# Side-chain swaps in a minibinder against Spx

The target is the regulatory protein Spx from Lentilactobacillus.

Target sequence: MKVNLLSTPSCTSCRKAKQWLIDHNVEFVERNIFANPLSEQELKQIFMLSEGGTDDVISTRSFVFDQCKDKMSSMTISQVISLLAIHPELIRRPILMDSKRIEFGFNEDEIRCFLPRVTRKCELEQMVREAL

Starting binder sequence: MFFKIVLKILREIKKKEKNKYVKKLLSAAISVAKKMEKIYDNNDDEDDDDDEIILFKLKRKFKSLIRKLMKEKKGSSYMKRFKFVLKIVNYLI

Computed backbone of the complex, before any changes:
């Protein structure tokens, strides 16, 4: 199953995530979410996989966020999804996801979930052995 | 086996802890780790997609609880143990 890398141009963390996927031979498809915006259905899937909901998905770094942050506290999830569909700059980047799991941002330990379980078990066994 | 290490570390910290809020966070983290262990052991070859989704959501909840504990115990000797627990779970799931 291929990993979806949701990214934007001029995103340093997105470039790091891409290089990590290449270095670890993880098959992926990259999507520029400014050029090819996420649909409301795709955004619903992102929220379904997320534990933190809006805290995970929303980027606070954009001008649009500054304009709407007071209103967001009173918005329903459906209203937030509609807003993100037309303002993709509000979406935190990168997003790495497949049908089962999602990760926001670039964290080398956390994105290892996209490696095979056998690989992760072997790495862990070696790590624990070295700590003893 | 690795979940047993996670549980042992958290239980040892909970035994020594006096703060009620921190003990509540530790109890929640232990409960989530036990749920992860059960599902992980029953889905060893990753062939049940629904169990994998649940397992990953439990992982995220566990990590949130440990990060709250790290905030509450900032500067304490427990920080290395909390980081180790997080690393184990990140590799397993």
């Amino acid at each position: 199953m291929k990993v979806n890398l949701l990214s934007t141009p001029s995103c340093t963390s997105c470039r790091k995530a891409k290089q990590w996927l290449i270095d670890h031979n993880v098959e992926f498809v990259e999507r520029n979410i400014f050029a090819n915006p996420l649909s409301e259905q795709e955004l619903k899937q992102i929220f379904m996989l997320s534990e933190g909901g809006t805290d995970d998905v929303i980027s606070t770094r954009s001008f649009v966020f500054d304009q709407c942050k007071d209103k967001m506290s009173s918005m329903t999830i459906s209203q937030v999804i509609s807003l993100l569909a037309i303002h993709p700059e509000l979406i935190r980047r990168p997003i790495l996801m497949d049908s089962k799991r999602i990760e926001f941002g670039f964290n080398e330990d956390e994105i290892r979930c996209f490696l095979p379980r056998v690989t992760r078990k072997c790495e862990l066994e070696q790590m624990v052995r070295e700590a003893l | 086996m690795f979940f047993k290490i996670v549980l042992k570390i958290l239980r040892e910290i909970k035994k020594k802890e006096k703060n009620k809020y921190v003990k509540k966070l530790l109890s929640a983290a232990i409960s989530v780790a036990k749920k992860m262990e059960k599902i992980y052991d029953n889905n060893d070859d990753e062939d049940d997609d629904d169990d994998e989704i649940i397992l990953f959501k439990l992982k995220r909840k566990f990590k949130s609880l440990i990060r709250k504990l790290m905030k509450e115990k900032k500067g304490s000797s427990y920080m290395k143990r909390f980081k180790f627990v997080l690393k184990i779970v990140n590799y397993l799931i």

All structures and binding effects described here, however plausible, are computed predictions rather than measurements.

## Helix 3 and its neighbours

Round 1. Predicted binding verdict for I9K+R60Q in the binder: improved. In helix 3, R60 forms salt bridges with target D56 and E103 and a hydrogen bond to the backbone of target I102. Q60 trades these for a hydrogen bond to E103 and still rests against target E51. Position 9, in helix 1, makes no lasting contact either way. The contacts do not explain the gain, and neither swap is isolated. This variant becomes the reference, the best design so far, on which further swaps are made.

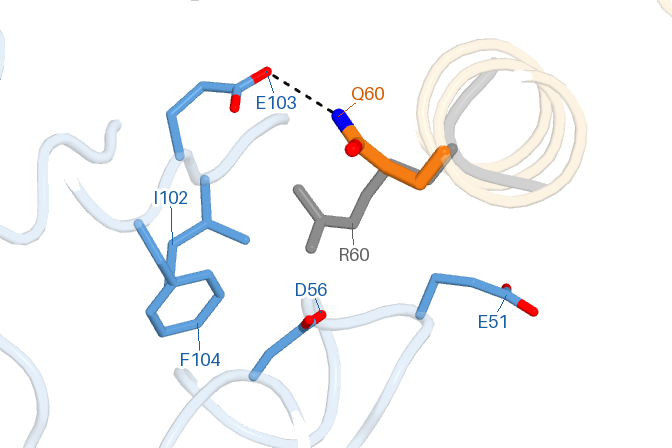
R60Q near target E51, D56, I102, E103 and F104, with the old side chain gray, the new one orange and target residues blue. In every panel, a dashed line is a polar contact in that particular model; a bond that most other predictions lack is treated as absent in the text.

Round 2. According to the prediction, the L55K+Q60K variant binds far worse than the reference. The model cannot place it reliably, so its contacts are unknown. L55 only grazes target R117, and lysine there might be repelled, while Q60K removes the amide that bonds to target E103. Either could be responsible, and both are dropped.

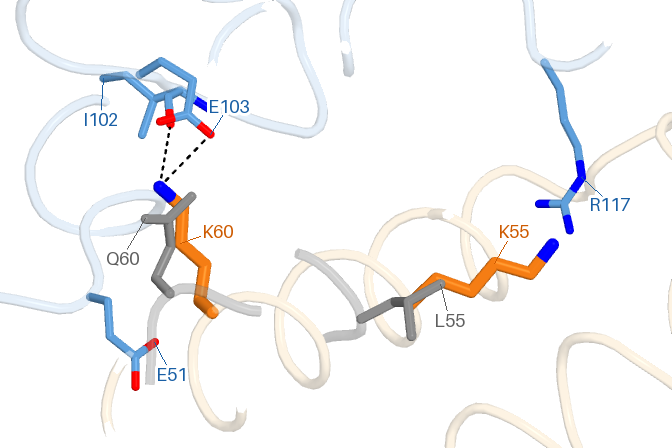
L55K and Q60K with target E51, I102, E103 and R117.

Round 3. Introducing I53L+K87Y is expected to lower binding sharply. No trustworthy complex emerges. In the reference, I53 of helix 3 leans on target K100, and K87 of helix 4 pairs with target D109 and touches M127. Tyrosine cannot form that salt bridge, though leucine's different branching may also matter.

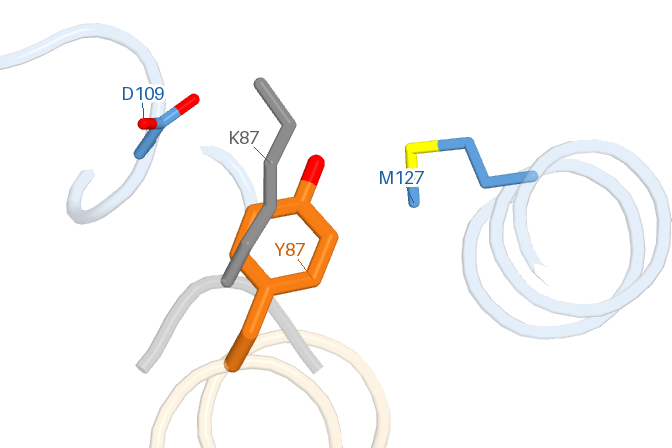
K87Y with target D109 and M127.

Round 4. Predicted verdict for K59A: worsened. K59 only brushes target E103, E110 and C113, and alanine keeps no stable contact. Binder K63 also loses its salt bridge to E110. The lysine may help by keeping positive charge near these glutamates, so it stays.

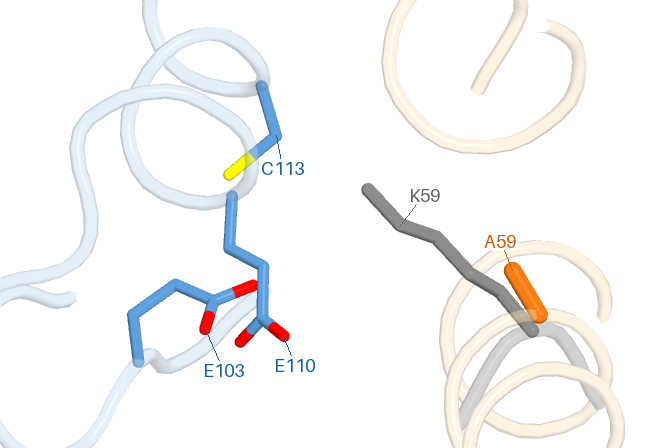
K59A with target E103, E110 and C113.

Round 5. The model has E52M binding better than the reference. E52 forms salt bridges with target R101 and R117, whereas M52 lies against target K100. In the preceding binder loop, D44 now pairs with R117 and E46 bonds to the backbone of K100, although binder D49 lets go of that lysine. Methionine plausibly suits lysine's hydrocarbon stem, while another acid takes over at R117. M52 is carried forward.

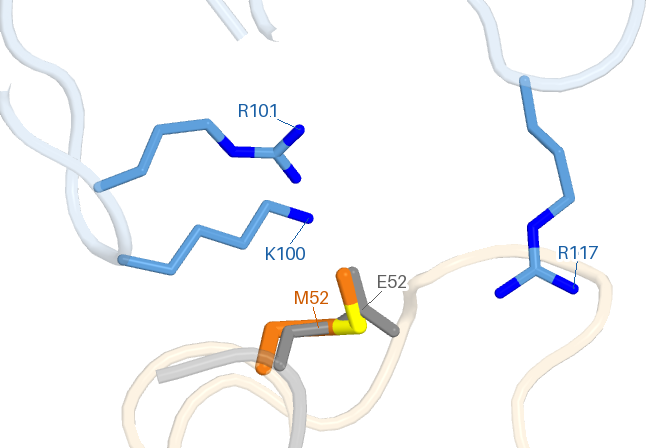
E52M with target K100, R101 and R117.

Round 6. Introducing N43Q+K57H is predicted to lower binding. The loop residue N43 makes a backbone hydrogen bond with target R117, and Q43 still bonds to that arginine. K57 bonds to the backbone of target M48, while the shorter histidine holds no steady contact. Binder D44 and E46 also lose salt bridges. The cost could arise at either site, and neither swap is kept.

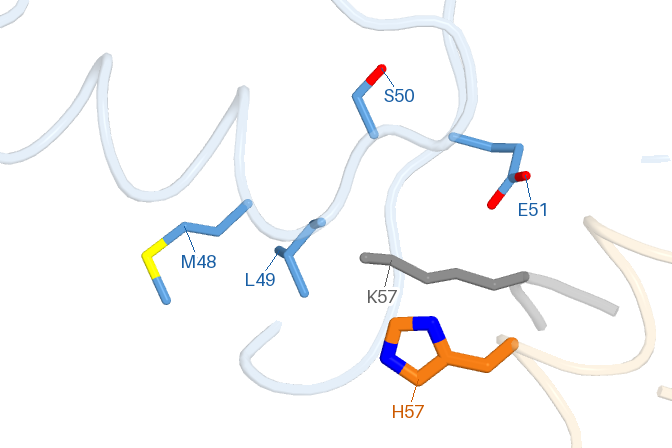
K57H with target M48, L49, S50 and E51.

## Helix 4 and the C-terminus

Round 7. Computed verdict for F56H+L92P: much worsened. The variant has no dependable binding pose. F56 in helix 3 covers target R101, I102, E103 and C113, while L92 touches target L124 and makes a backbone hydrogen bond with R120. Histidine is more polar than phenylalanine, and proline can distort the end of helix 4, but this round cannot separate the two.

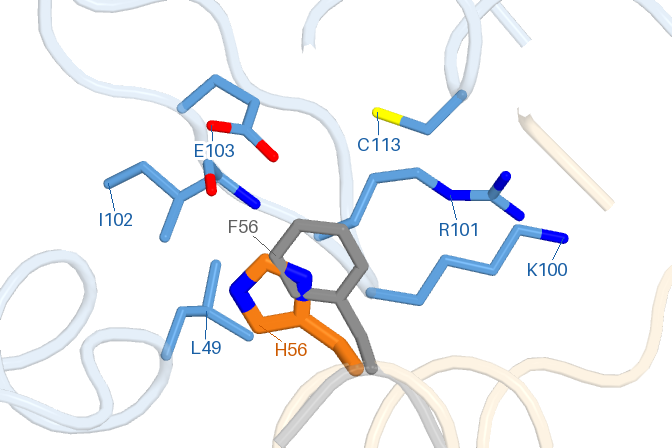
F56H, with the variant laid onto the earlier design's pose, beside target L49, K100, R101, I102, E103 and C113.

Round 8. According to the prediction, K87R binds about as well as the reference. Arginine preserves the salt bridge to target D109 and the contact with M127, suggesting that either long, positive side chain serves. The reference retains lysine.

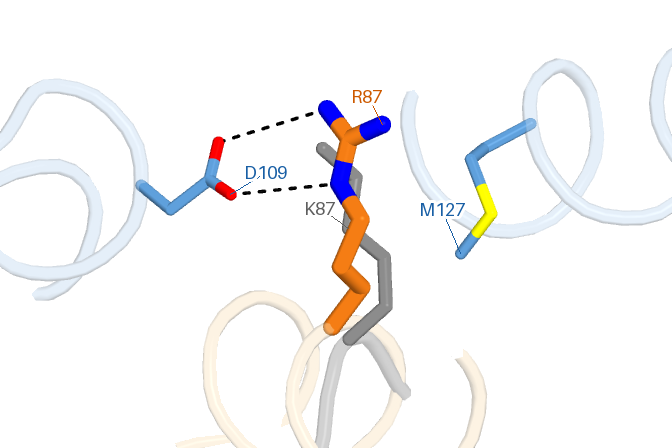
K87R with target D109 and M127.

Round 9. Introducing I93Y is expected to weaken binding. The terminal isoleucine sits at the fringe of target R101, C113 and R120. Tyrosine settles against R101, but binder E46 loses its salt bridge to that arginine and binder F56 leaves target E103. The larger ring may unsettle its neighbours, and I93 stays.

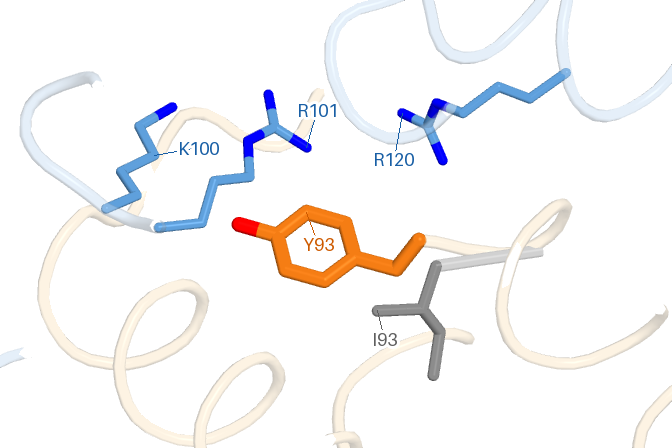
I93Y with target K100, R101 and R120.

Round 10. Predicted verdict for F2L+L92R: much worsened. F2 in helix 1 spans target L124, E125 and V128, and leucine no longer reaches E125. R92 retains the contacts with target R120 and L124, but binder Y91 loses its backbone bond to R120. Reduced hydrophobic cover and added positive charge near R120 are both plausible causes. Both swaps are discarded.

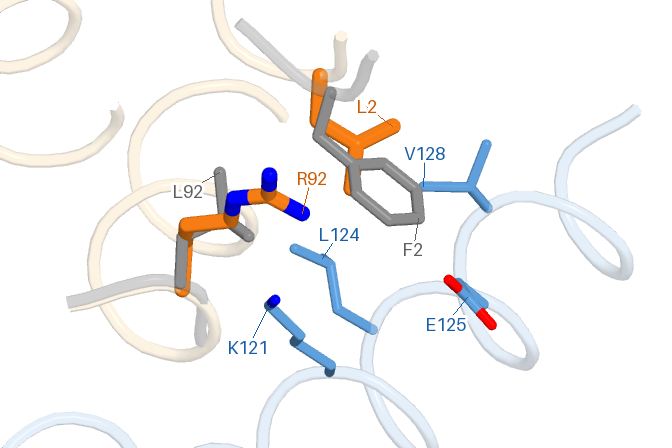
F2L and L92R with target K121, L124, E125 and V128.

## Helix 3 and the loop before it

Round 11. The model has S64R binding better than the reference. Serine makes no lasting contact, whereas arginine forms salt bridges with target E51 and D56. Binder K63 also gains one with target E103. A long, positive side chain appears well matched to this acidic patch, and R64 joins the reference.

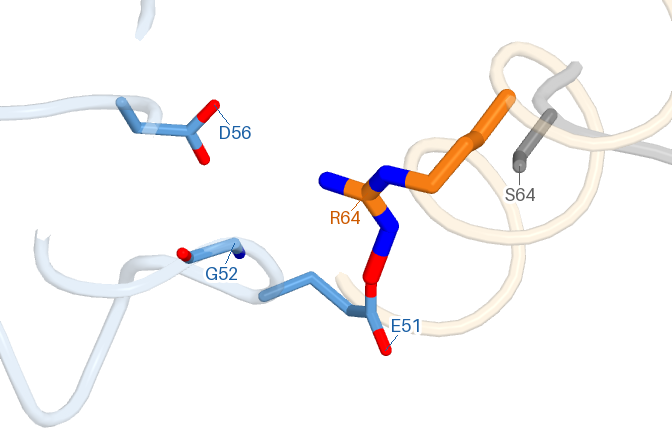
S64R with target E51, G52 and D56.

Round 12. Introducing D44P+F56H is predicted to raise binding. D44 holds target R117 through a backbone hydrogen bond and a salt bridge, while P44 only skims it. H56 lies against target R101 and C113 as phenylalanine does, and binder Q60 gains contacts with target L49 and S50. Proline may stiffen the loop, but neither swap can be credited alone. Both are carried forward. Histidine's tolerance here points toward L92P as the problem in round 7, although the backgrounds differ.

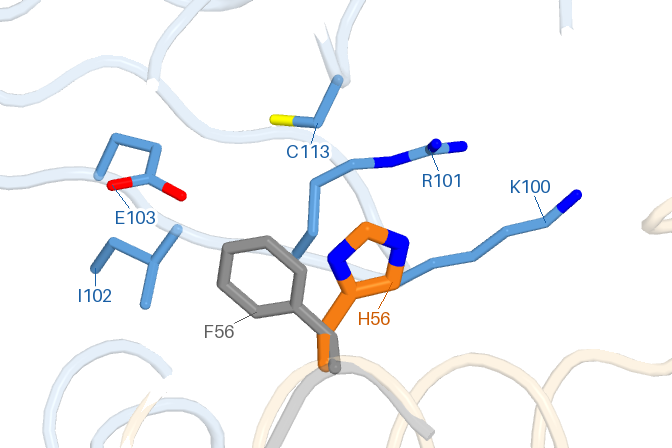
F56H with target K100, R101, I102, E103 and C113.

Round 13. Computed verdict for I53V+Q60R: worsened. The smaller valine keeps target L49 and K100 but loses M48. R60 regains salt bridges to target D56 and E103, giving up glutamine's hydrogen bonds to the backbone of target L49 and E51. Together with round 1, this suggests a preference for glutamine, though position 60 never changes alone. The reference stands.

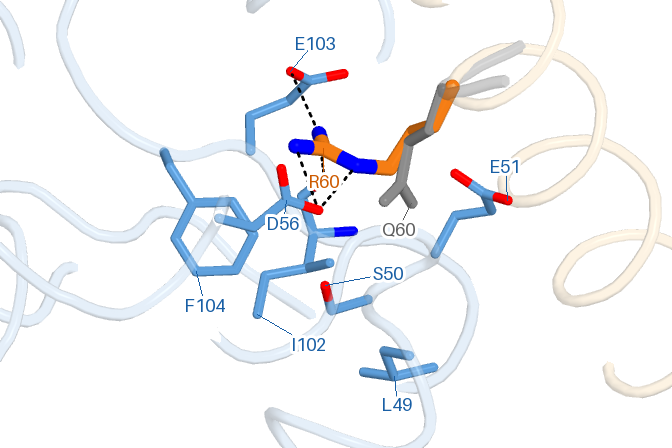
Q60R with target L49, S50, E51, D56, I102, E103 and F104.

## The edges of the interface

Round 14. According to the prediction, K61R+K87R binds much like the reference. R61 in helix 3 adds a salt bridge to target E51, which lysine already touches, and R87 again preserves the contacts with target D109 and M127. The added bridge may offer little because binder R64 already pairs with E51. Neither swap is adopted.

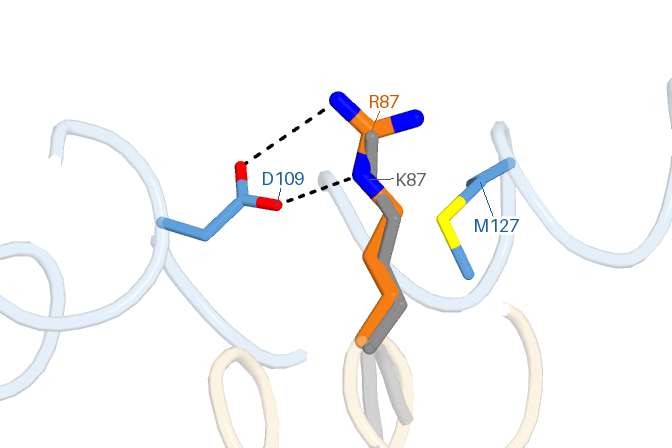
K87R with target D109 and M127.

Round 15. Introducing N90T is expected to leave binding essentially intact. Threonine sits against target D109 and E110 just as asparagine does, so either small polar residue seems to fit this spot in helix 4. N90 is retained.

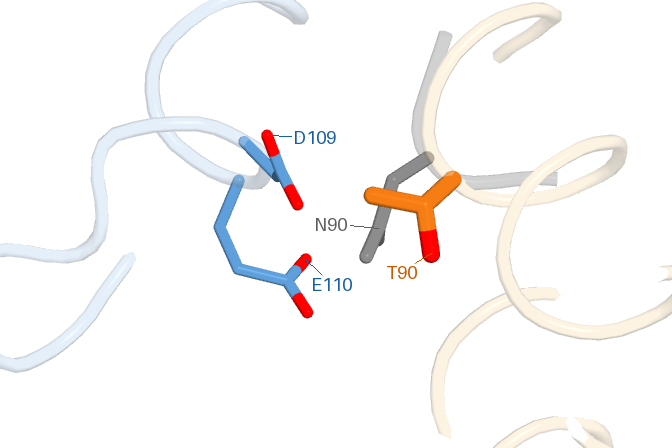
N90T with target D109 and E110.

Round 16. Predicted verdict for I5M+Y40R: worsened. M5 in helix 1 gains a contact with target V128. In helix 2, Y40 lies against target R117 and hydrogen-bonds to it, whereas R40 brings like charge close to target R117 and R120. Repulsion is the likelier explanation, though the swaps are not separated. Both are dropped.

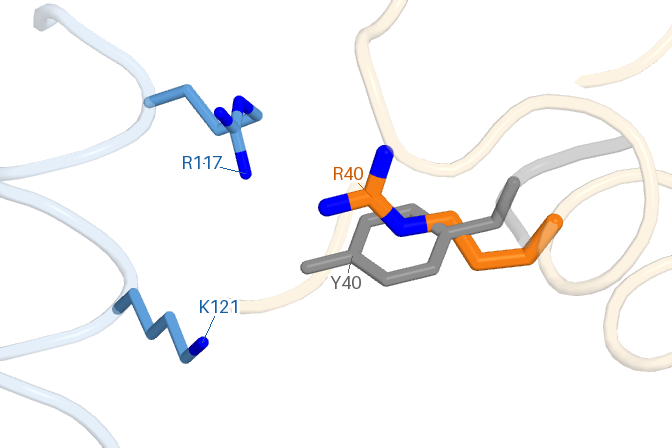
Y40R with target R117 and K121.

Round 17. The model has K57Y binding about as well as the reference. Tyrosine gives up lysine's hydrogen bond to the backbone of target M48 and its contact with L49, lying instead along target S50 and E51. That bond thus appears replaceable, so its loss need not explain round 6. K57 stays.

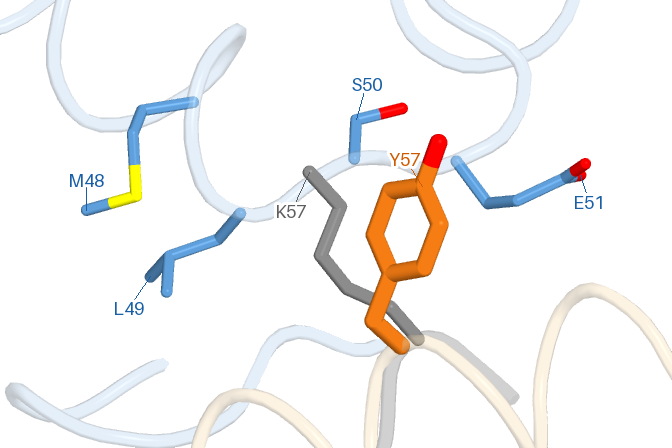
K57Y with target M48, L49, S50 and E51.

## The resulting interface

The best design is that of round 12, carrying I9K+D44P+E52M+F56H+R60Q+S64R. It is predicted to bind far better than the starting binder, with a confidently modelled interface.

Final binder sequence: MFFKIVLKKLREIKKKEKNKYVKKLLSAAISVAKKMEKIYDNNPDEDDDDDMIILHKLKQKFKRLIRKLMKEKKGSSYMKRFKFVLKIVNYLI

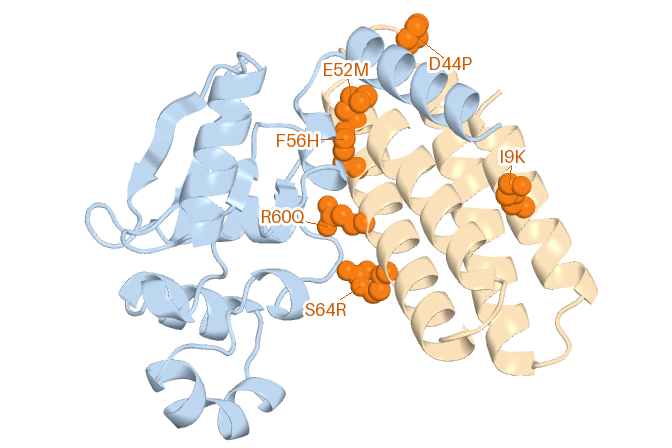
The final complex, with the target pale blue, the binder pale orange and side chains that differ from the start as orange spheres.

The predictions favor long, positive side chains facing the target's acids. Binder R64 meets target E51 and D56, binder K63 and R67 meet E110, and lysine or arginine at 87 meets D109. K59 is worth keeping despite its light contact. At 60, neutral glutamine bonding to the target backbone features in better designs than arginine or lysine, though only paired swaps support this.

Around target K100, R101 and R117, the predictions favor a mix of packing and polar groups. Methionine at 52 and isoleucine at 53 lie along K100, a phenylalanine or histidine ring at 56 covers R101, and binder Y40 and N43 hold R117. Binder E46 and D49 supply negative charge for target R120 and K100, and proline is accommodated at 44. On the target helix bearing L124, the favored arrangement keeps hydrophobic cover from binder F2, I88, Y91 and L92.

Alanine at 59 and tyrosine at 93 each lower predicted binding alone. On the weaker evidence of paired swaps, the predictions also discourage positive charge at 40, 55 or 92, proline at 92, tyrosine at 87, and smaller side chains at 2 or 53. An added salt bridge does not by itself ensure better predicted binding.